Researcher: The site on this archaeal VapC toxin, a PIN domain ribonuclease, is mostly helical and mixes greasy side chains with charges of both signs. How does a nanobody cover the one without mismatching the other?

The target sequence is: MRFLDANIFIYAYYKPKRELTEEQKIMKERAKEIVRRINDGEEVITTVVHISEVCNILKRAMKLHDLQTFLIGLYSMDNVKIVDVSENLYFTAIGLMDEFKLDPNDCLAVLVMEKESINEIYTFDKGFDNVSWIKRLP

The starting nanobody is: EVQLVESGGGLVQAGGSLGLSCSASGLTSSGYTMGWYRQAPGKQREFVARIDVLGLTDYADTVKGRFTISRDNAKNTVYLQMNSLKPEDTAVYYCSSRRGRKTDYWGQGTLVTVSS

Modeller: All the structures and effects here come from computation, not experiment. Numbering runs sequentially along each chain, with no antibody scheme, and replacements always belong to the binder.

Researcher: What happens in the first round, with S30R, D52L and R101A?

Modeller: Predicted binding improves, and this becomes the current lead. In CDR2, Asp52 gives up hydrogen bonds to target Tyr13 and Asn39, while Leu52 rests against target Arg36 and Asn39. Ala101 in CDR3 loses a salt bridge to target Glu43, and Arg30 in CDR1 only grazes the surface. The binder shifts, letting its Thr33 and the backbone of its Val53 hydrogen-bond to Asn39. That new seating may explain the gain.

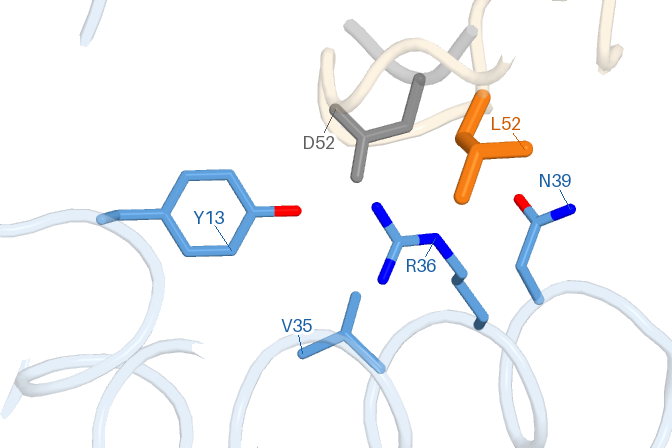
D52L beside target Tyr13, Arg36 and Asn39, with the old side chain gray, the new one orange and target residues blue. Only one of the repeated predictions is pictured each time, with dashes for its possible hydrogen bonds; a bond that most other predictions lack is treated as absent in the text.

Researcher: What about G31Y, D58K and G100Q?

Modeller: Predicted affinity falls sharply, and no reliable pose emerges. In the current lead, Gly31 makes a backbone hydrogen bond to target Ser76, and Asp58 pairs with target Arg36. A ring could crowd the first site, and lysine could repel the arginine.

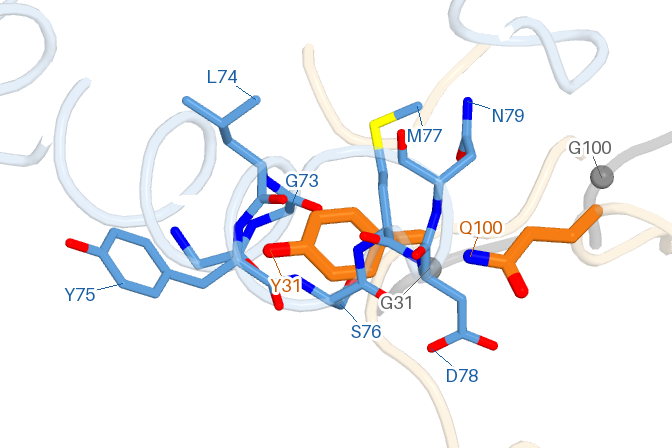
G100Q and G31Y overlaid on the earlier pose, near target residues Ile72 to Asn79.

Researcher: And G31F, L56F, D58P and G100K?

Modeller: The variant underperforms badly in silico, with its placement uncertain. Leu56 normally nestles against target Tyr13, Lys32 and Val35, where phenylalanine may fit poorly. Proline also removes the charge that pairs with target Arg36.

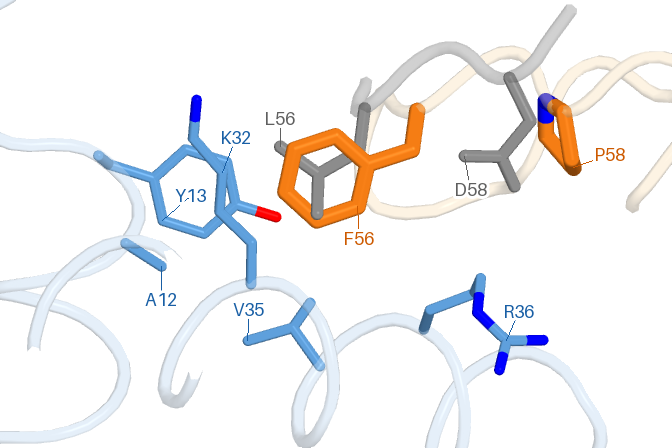
L56F and D58P near target Tyr13, Lys32, Val35 and Arg36.

Researcher: How do L52K, T57W, R98Y and R99T fare?

Modeller: By the model, this one is far less likely to bind, and it finds no dependable pose. Lysine would put positive charge where Leu52 meets target Arg36, while threonine cannot keep Arg99's salt bridge to target Asp78.

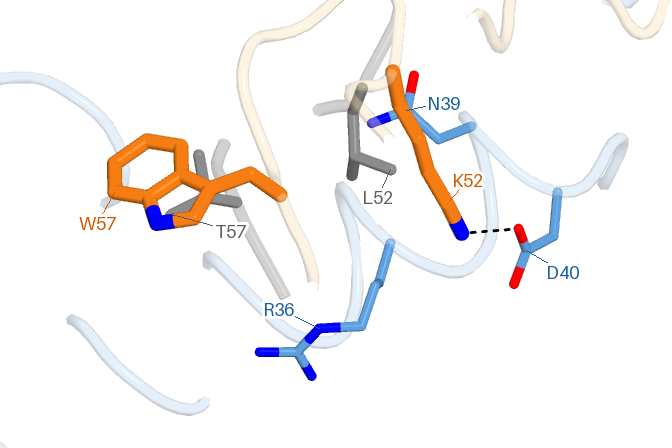
L52K and T57W near target Arg36, Asn39 and Asp40.

Researcher: What comes of L52F, L54F and R98M?

Modeller: Predicted binding is greatly reduced, leaving no trustworthy structure. Leu54 of the current lead sits among target Phe9, Tyr13, Phe70, Gly73, Leu74 and Met77. Phenylalanine suits that greasy chemistry, but perhaps not the space available.

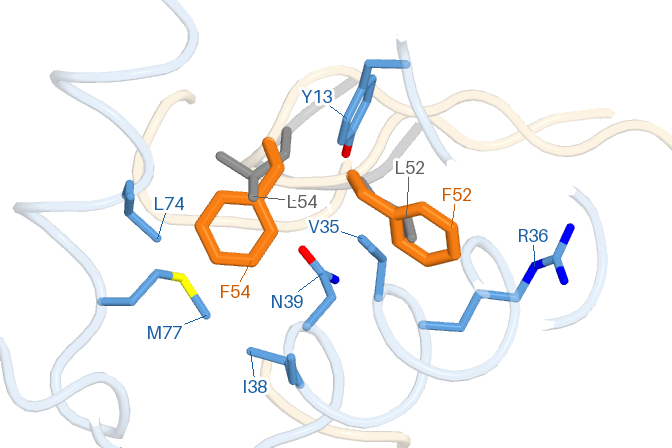
L54F and L52F near target Tyr13, Arg36, Leu74 and Met77.

Researcher: And R30M, V53L and G55I?

Modeller: Predicted affinity drops steeply, and the pose is unresolved. Val53 lies against target Gly73 and Met77, while Gly55 just brushes target Tyr13. Enlarging both neighbours of Leu54 could distort the tip of CDR2.

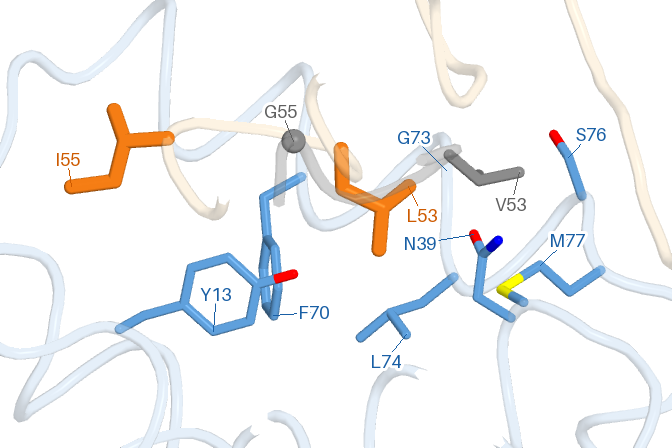
V53L and G55I near target Tyr13, Gly73 and Met77.

Researcher: What do R50L, L54W and D58Q do?

Modeller: They underperform by a wide margin in silico, without a credible pose. The charges for two salt bridges disappear, Arg50's to target Asp40 and Asp58's to target Arg36, and tryptophan may overfill the hydrophobic pocket.

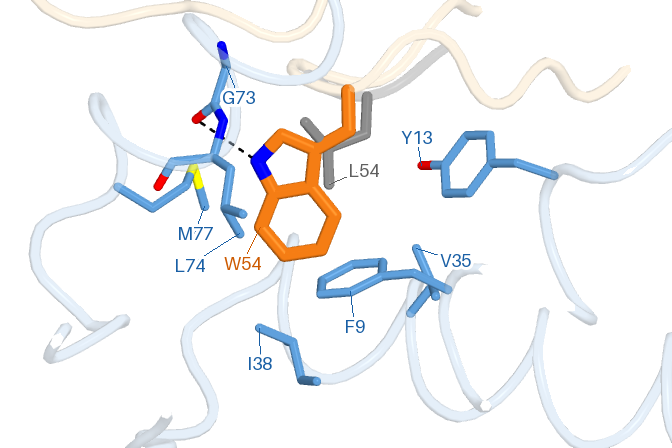
L54W among target Phe9, Tyr13, Leu74 and Met77.

Researcher: How about G55A, R98P and A101F?

Modeller: The model makes binding much less likely and cannot place the binder with confidence. The original residues touch the target lightly or not steadily, so contacts do not explain this. Altered loop shape is one possibility.

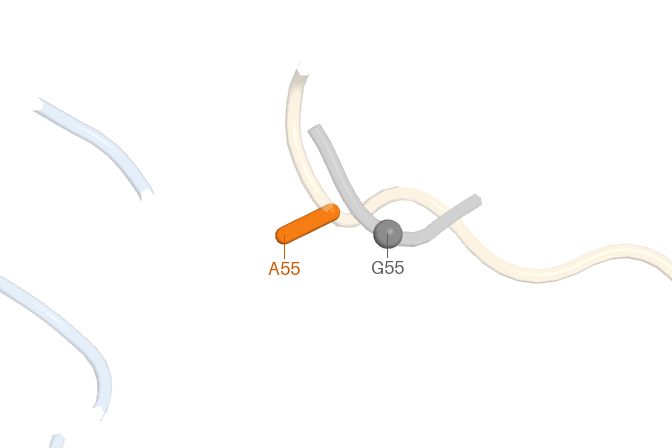
G55A, with no target residue close enough to be drawn.

Researcher: What follows from S29E, G31H and T33R?

Modeller: A large fall in predicted affinity, with no settled pose. Thr33 supplies a short hydrogen bond to target Asn39 that a long arginine may not reproduce. Histidine also puts a ring at position 31, near target Ser76.

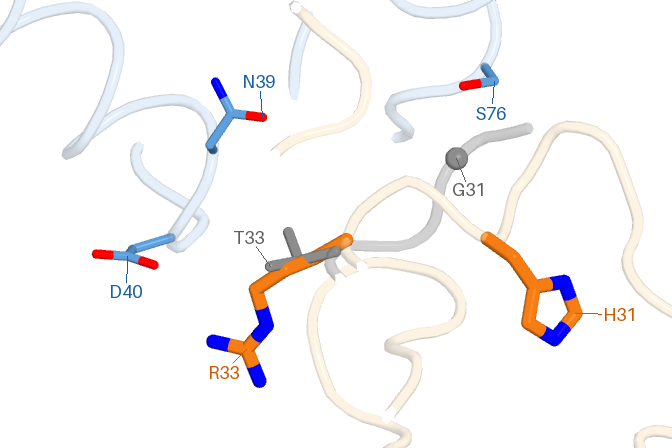
T33R and G31H near target Asn39, Asp40 and Ser76.

Researcher: And T33A, L56F and G100A?

Modeller: Predicted binding is much reduced, and the placement is unreliable. Alanine lacks the hydroxyl Thr33 offers target Asn39. Phe56 again accompanies a loss, though neither round isolates it.

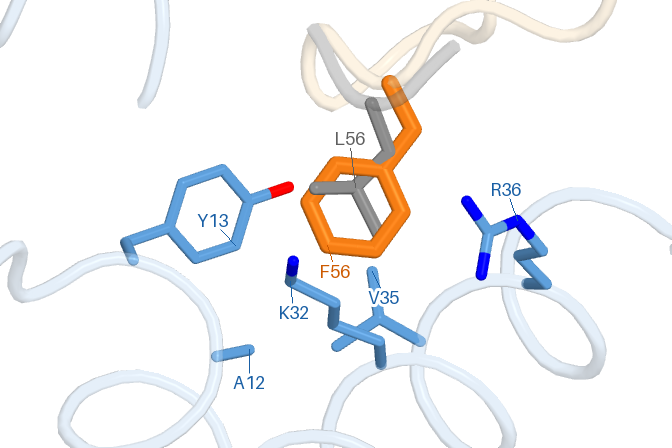
L56F beside target Tyr13, Lys32 and Val35.

Researcher: What about R50D, R99Y, G100Q and D104P?

Modeller: This variant outperforms the current lead in silico and takes its place. Position 50 reverses charge and switches its salt bridge from target Asp40 to target Arg36. Tyr99 hydrogen-bonds to target Asp78 where arginine made a salt bridge. Gln100 lies against target Asp40 and Gly41, which glycine hardly reached, and the binder's Ala101 gains a backbone hydrogen bond to Asp40. Pro104 has no lasting contact.

These gains apparently outweigh the loss of Gly31's bond to target Ser76 and the approach of the binder's Arg98 to the like-charged Arg36. G100Q also appears in round two, so its company evidently matters.

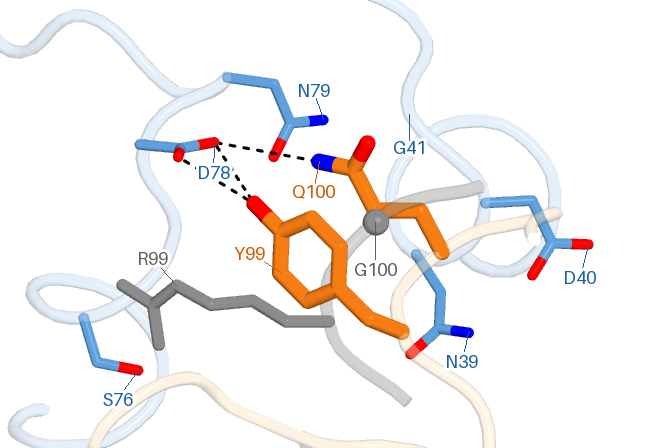
G100Q and R99Y near target Asp40, Gly41 and Asp78.

Researcher: How do D58Y, Y99R and A101I compare?

Modeller: Predicted affinity falls a long way, so they are dropped. Tyr58 adds contacts with target Lys32 and Arg36, and Arg99 restores the salt bridge to target Asp78. However, Ile101 lacks the backbone bond to target Asp40, and the binder's Leu54 stops leaning on target Tyr13. New contacts need not mean a better prediction.

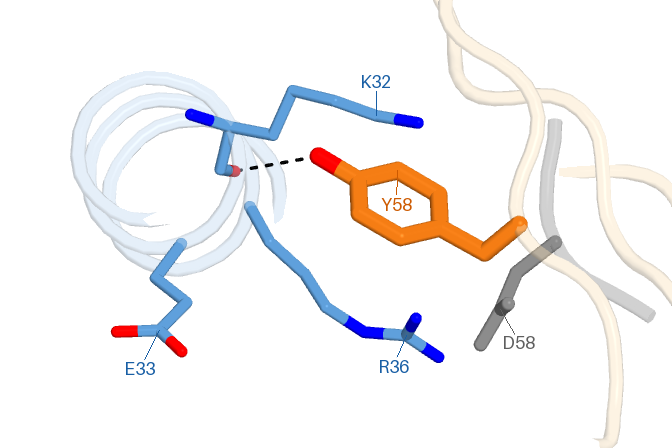
D58Y beside target Lys32, Glu33 and Arg36.

Researcher: And D50W, L52E, L54V and R98H?

Modeller: The design is far less likely to bind, by the model, and has no convincing pose. It gives up Asp50's pairing with target Arg36 and probably Arg98's with target Asp40. Valine may also be too short for Leu54's pocket.

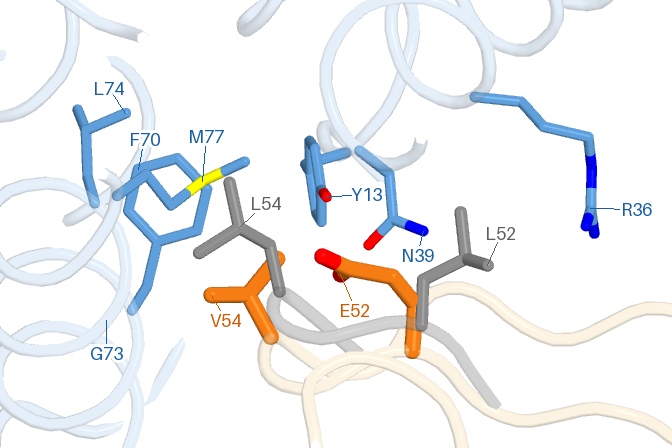
L54V and L52E overlaid on the earlier pose, near target Tyr13, Arg36, Phe70 and Met77.

Researcher: What happens with G31K, Q100G and K102D?

Modeller: Predicted binding is reduced, and the current lead stays. Lys31 only skims target Ser76, and position 102 has no steady contact either way. Glycine surrenders Gln100's packing against target Asp40 and Gly41, a plausible cost. The binder's Leu54 also loses its packing with target Tyr13.

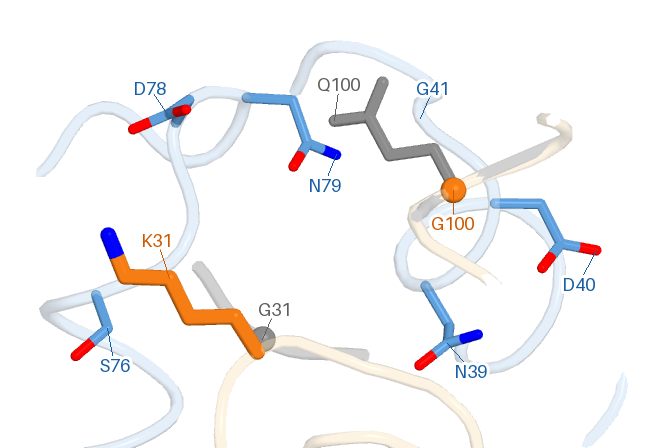
Q100G and G31K near target Asp40, Gly41, Ser76 and Asp78.

Researcher: And D50R, L52D, Q100K and A101S?

Modeller: They underperform heavily in silico. The binder shifts, with Arg50 and Asp52 recovering their starting contacts, Lys100 moving to target Ser76 and Ser101 grazing target Asp78. Its Thr33 and Val53 lose their bonds to target Asn39, and its Leu54 leaves target Phe9. This suggests the seating gained in round one matters.

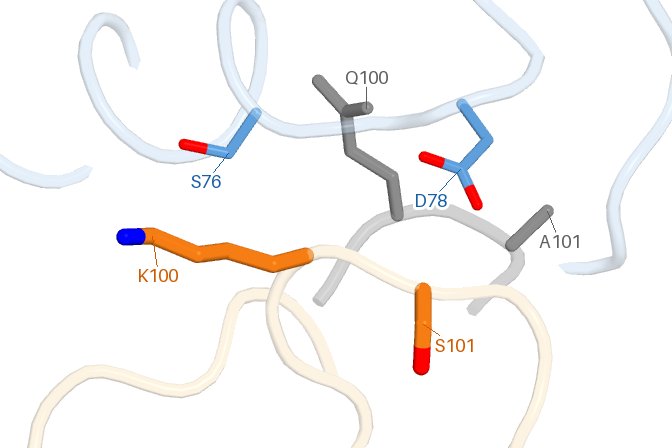
Q100K and A101S near target Ser76 and Asp78, with the earlier binder overlaid on the variant's pose.

Researcher: What do G31K, L52Q and K102G give?

Modeller: Predicted affinity rises, making this the current lead. Lys31 forms a salt bridge with target Asp78, where glycine had no steady contact. Gln52 keeps leucine's packing against target Arg36 and Asn39, and its neutral amide may suit those polar neighbours. Gly102 makes no stable contact. The binder's Leu54 again loses its packing on target Tyr13, so that loss is tolerable. Lys31 makes no such bridge in round fourteen, so its value seems to depend on context.

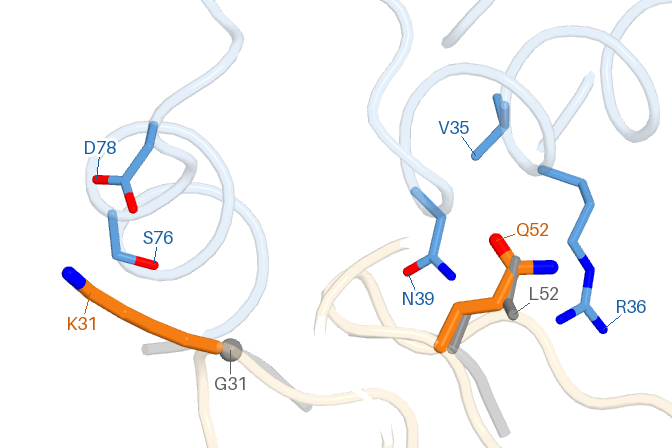
L52Q and G31K near target Arg36, Asn39, Ser76 and Asp78.

Researcher: How about R30F, D50W, L54Y and A101E?

Modeller: Predicted binding is severely reduced, with no secure pose. Tryptophan removes Asp50's bridge to target Arg36, tyrosine brings bulk and a hydroxyl to Leu54's greasy pocket, and Glu101 could repel target Asp40.

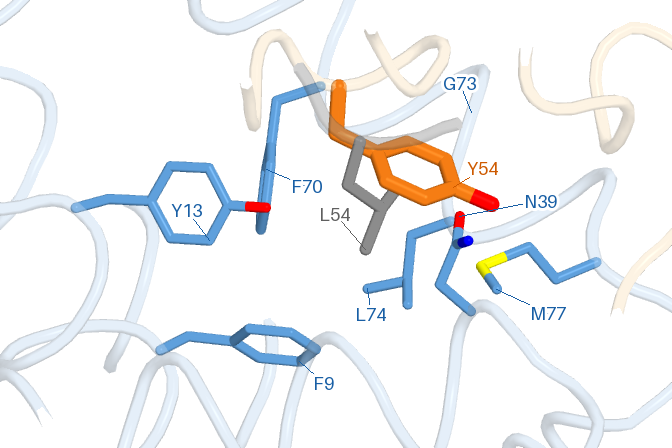
L54Y overlaid on the earlier pose, among target Phe9, Tyr13, Phe70 and Met77.

Researcher: And Q52E, L54I, Q100D and A101S?

Modeller: Binding becomes much less likely by the model, and the pose is in doubt. Asp100 would put an acid where glutamine meets target Asp40. Isoleucine matches Leu54 in size but branches closer to the backbone, which may spoil the fit.

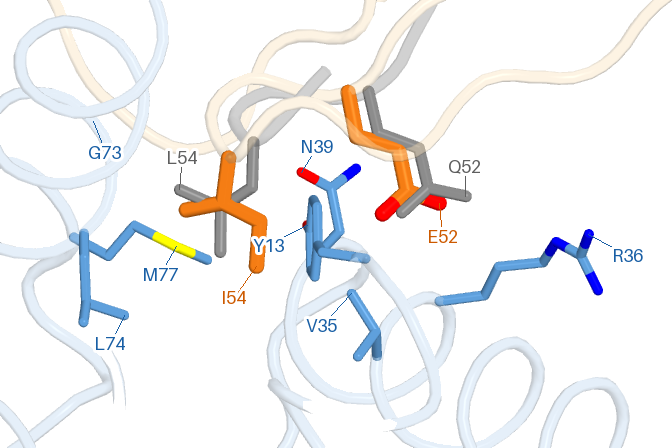
L54I and Q52E near target Tyr13, Arg36, Asn39 and Met77.

Researcher: Which design comes out best overall?

Modeller: The one from round sixteen, which also carries forward rounds one and eleven. It far outperforms the start in silico, and its predicted interface is confident.

Its sequence is: EVQLVESGGGLVQAGGSLGLSCSASGLTSRKYTMGWYRQAPGKQREFVADIQVLGLTDYADTVKGRFTISRDNAKNTVYLQMNSLKPEDTAVYYCSSRYQAGTPYWGQGTLVTVSS

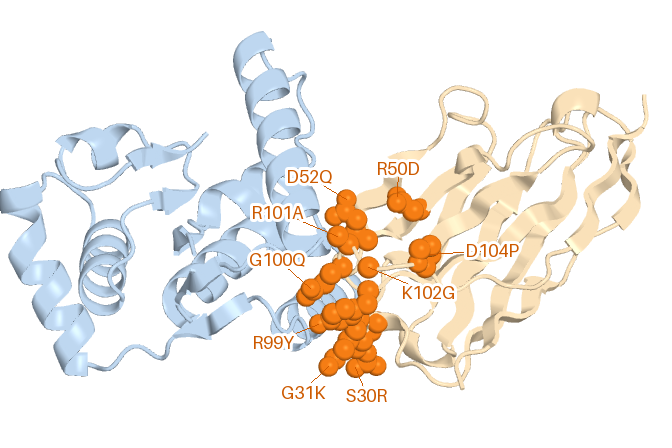
The whole final complex, with the target pale blue, the binder pale orange and side chains that differ from the start as orange spheres.

Researcher: So what does this target want from a binder?

Modeller: The predictions favor a compact hydrophobic CDR2 tip. The binder's Leu54 fills the pocket around target Phe9, Phe70, Leu74 and Met77, flanked by Val53 and Leu56, with Gly55 kept small. Target Asn39 takes hydrogen bonds from Thr33 and the Val53 backbone, beside an uncharged leucine or glutamine at binder position 52.

Around that core, they favor matched charges: Asp50 and Asp58 for target Arg36, Arg98 for target Asp40, and Lys31, with a hydrogen bond from Tyr99, for target Asp78. Gln100 and a small Ala101 hold CDR3 against Asp40.

They disfavor rings at binder positions 31 and 56, charge at 52, losing the acid at 58, and every tested substitute for Leu54. Since replacements always come in groups, these preferences are inferences from combinations.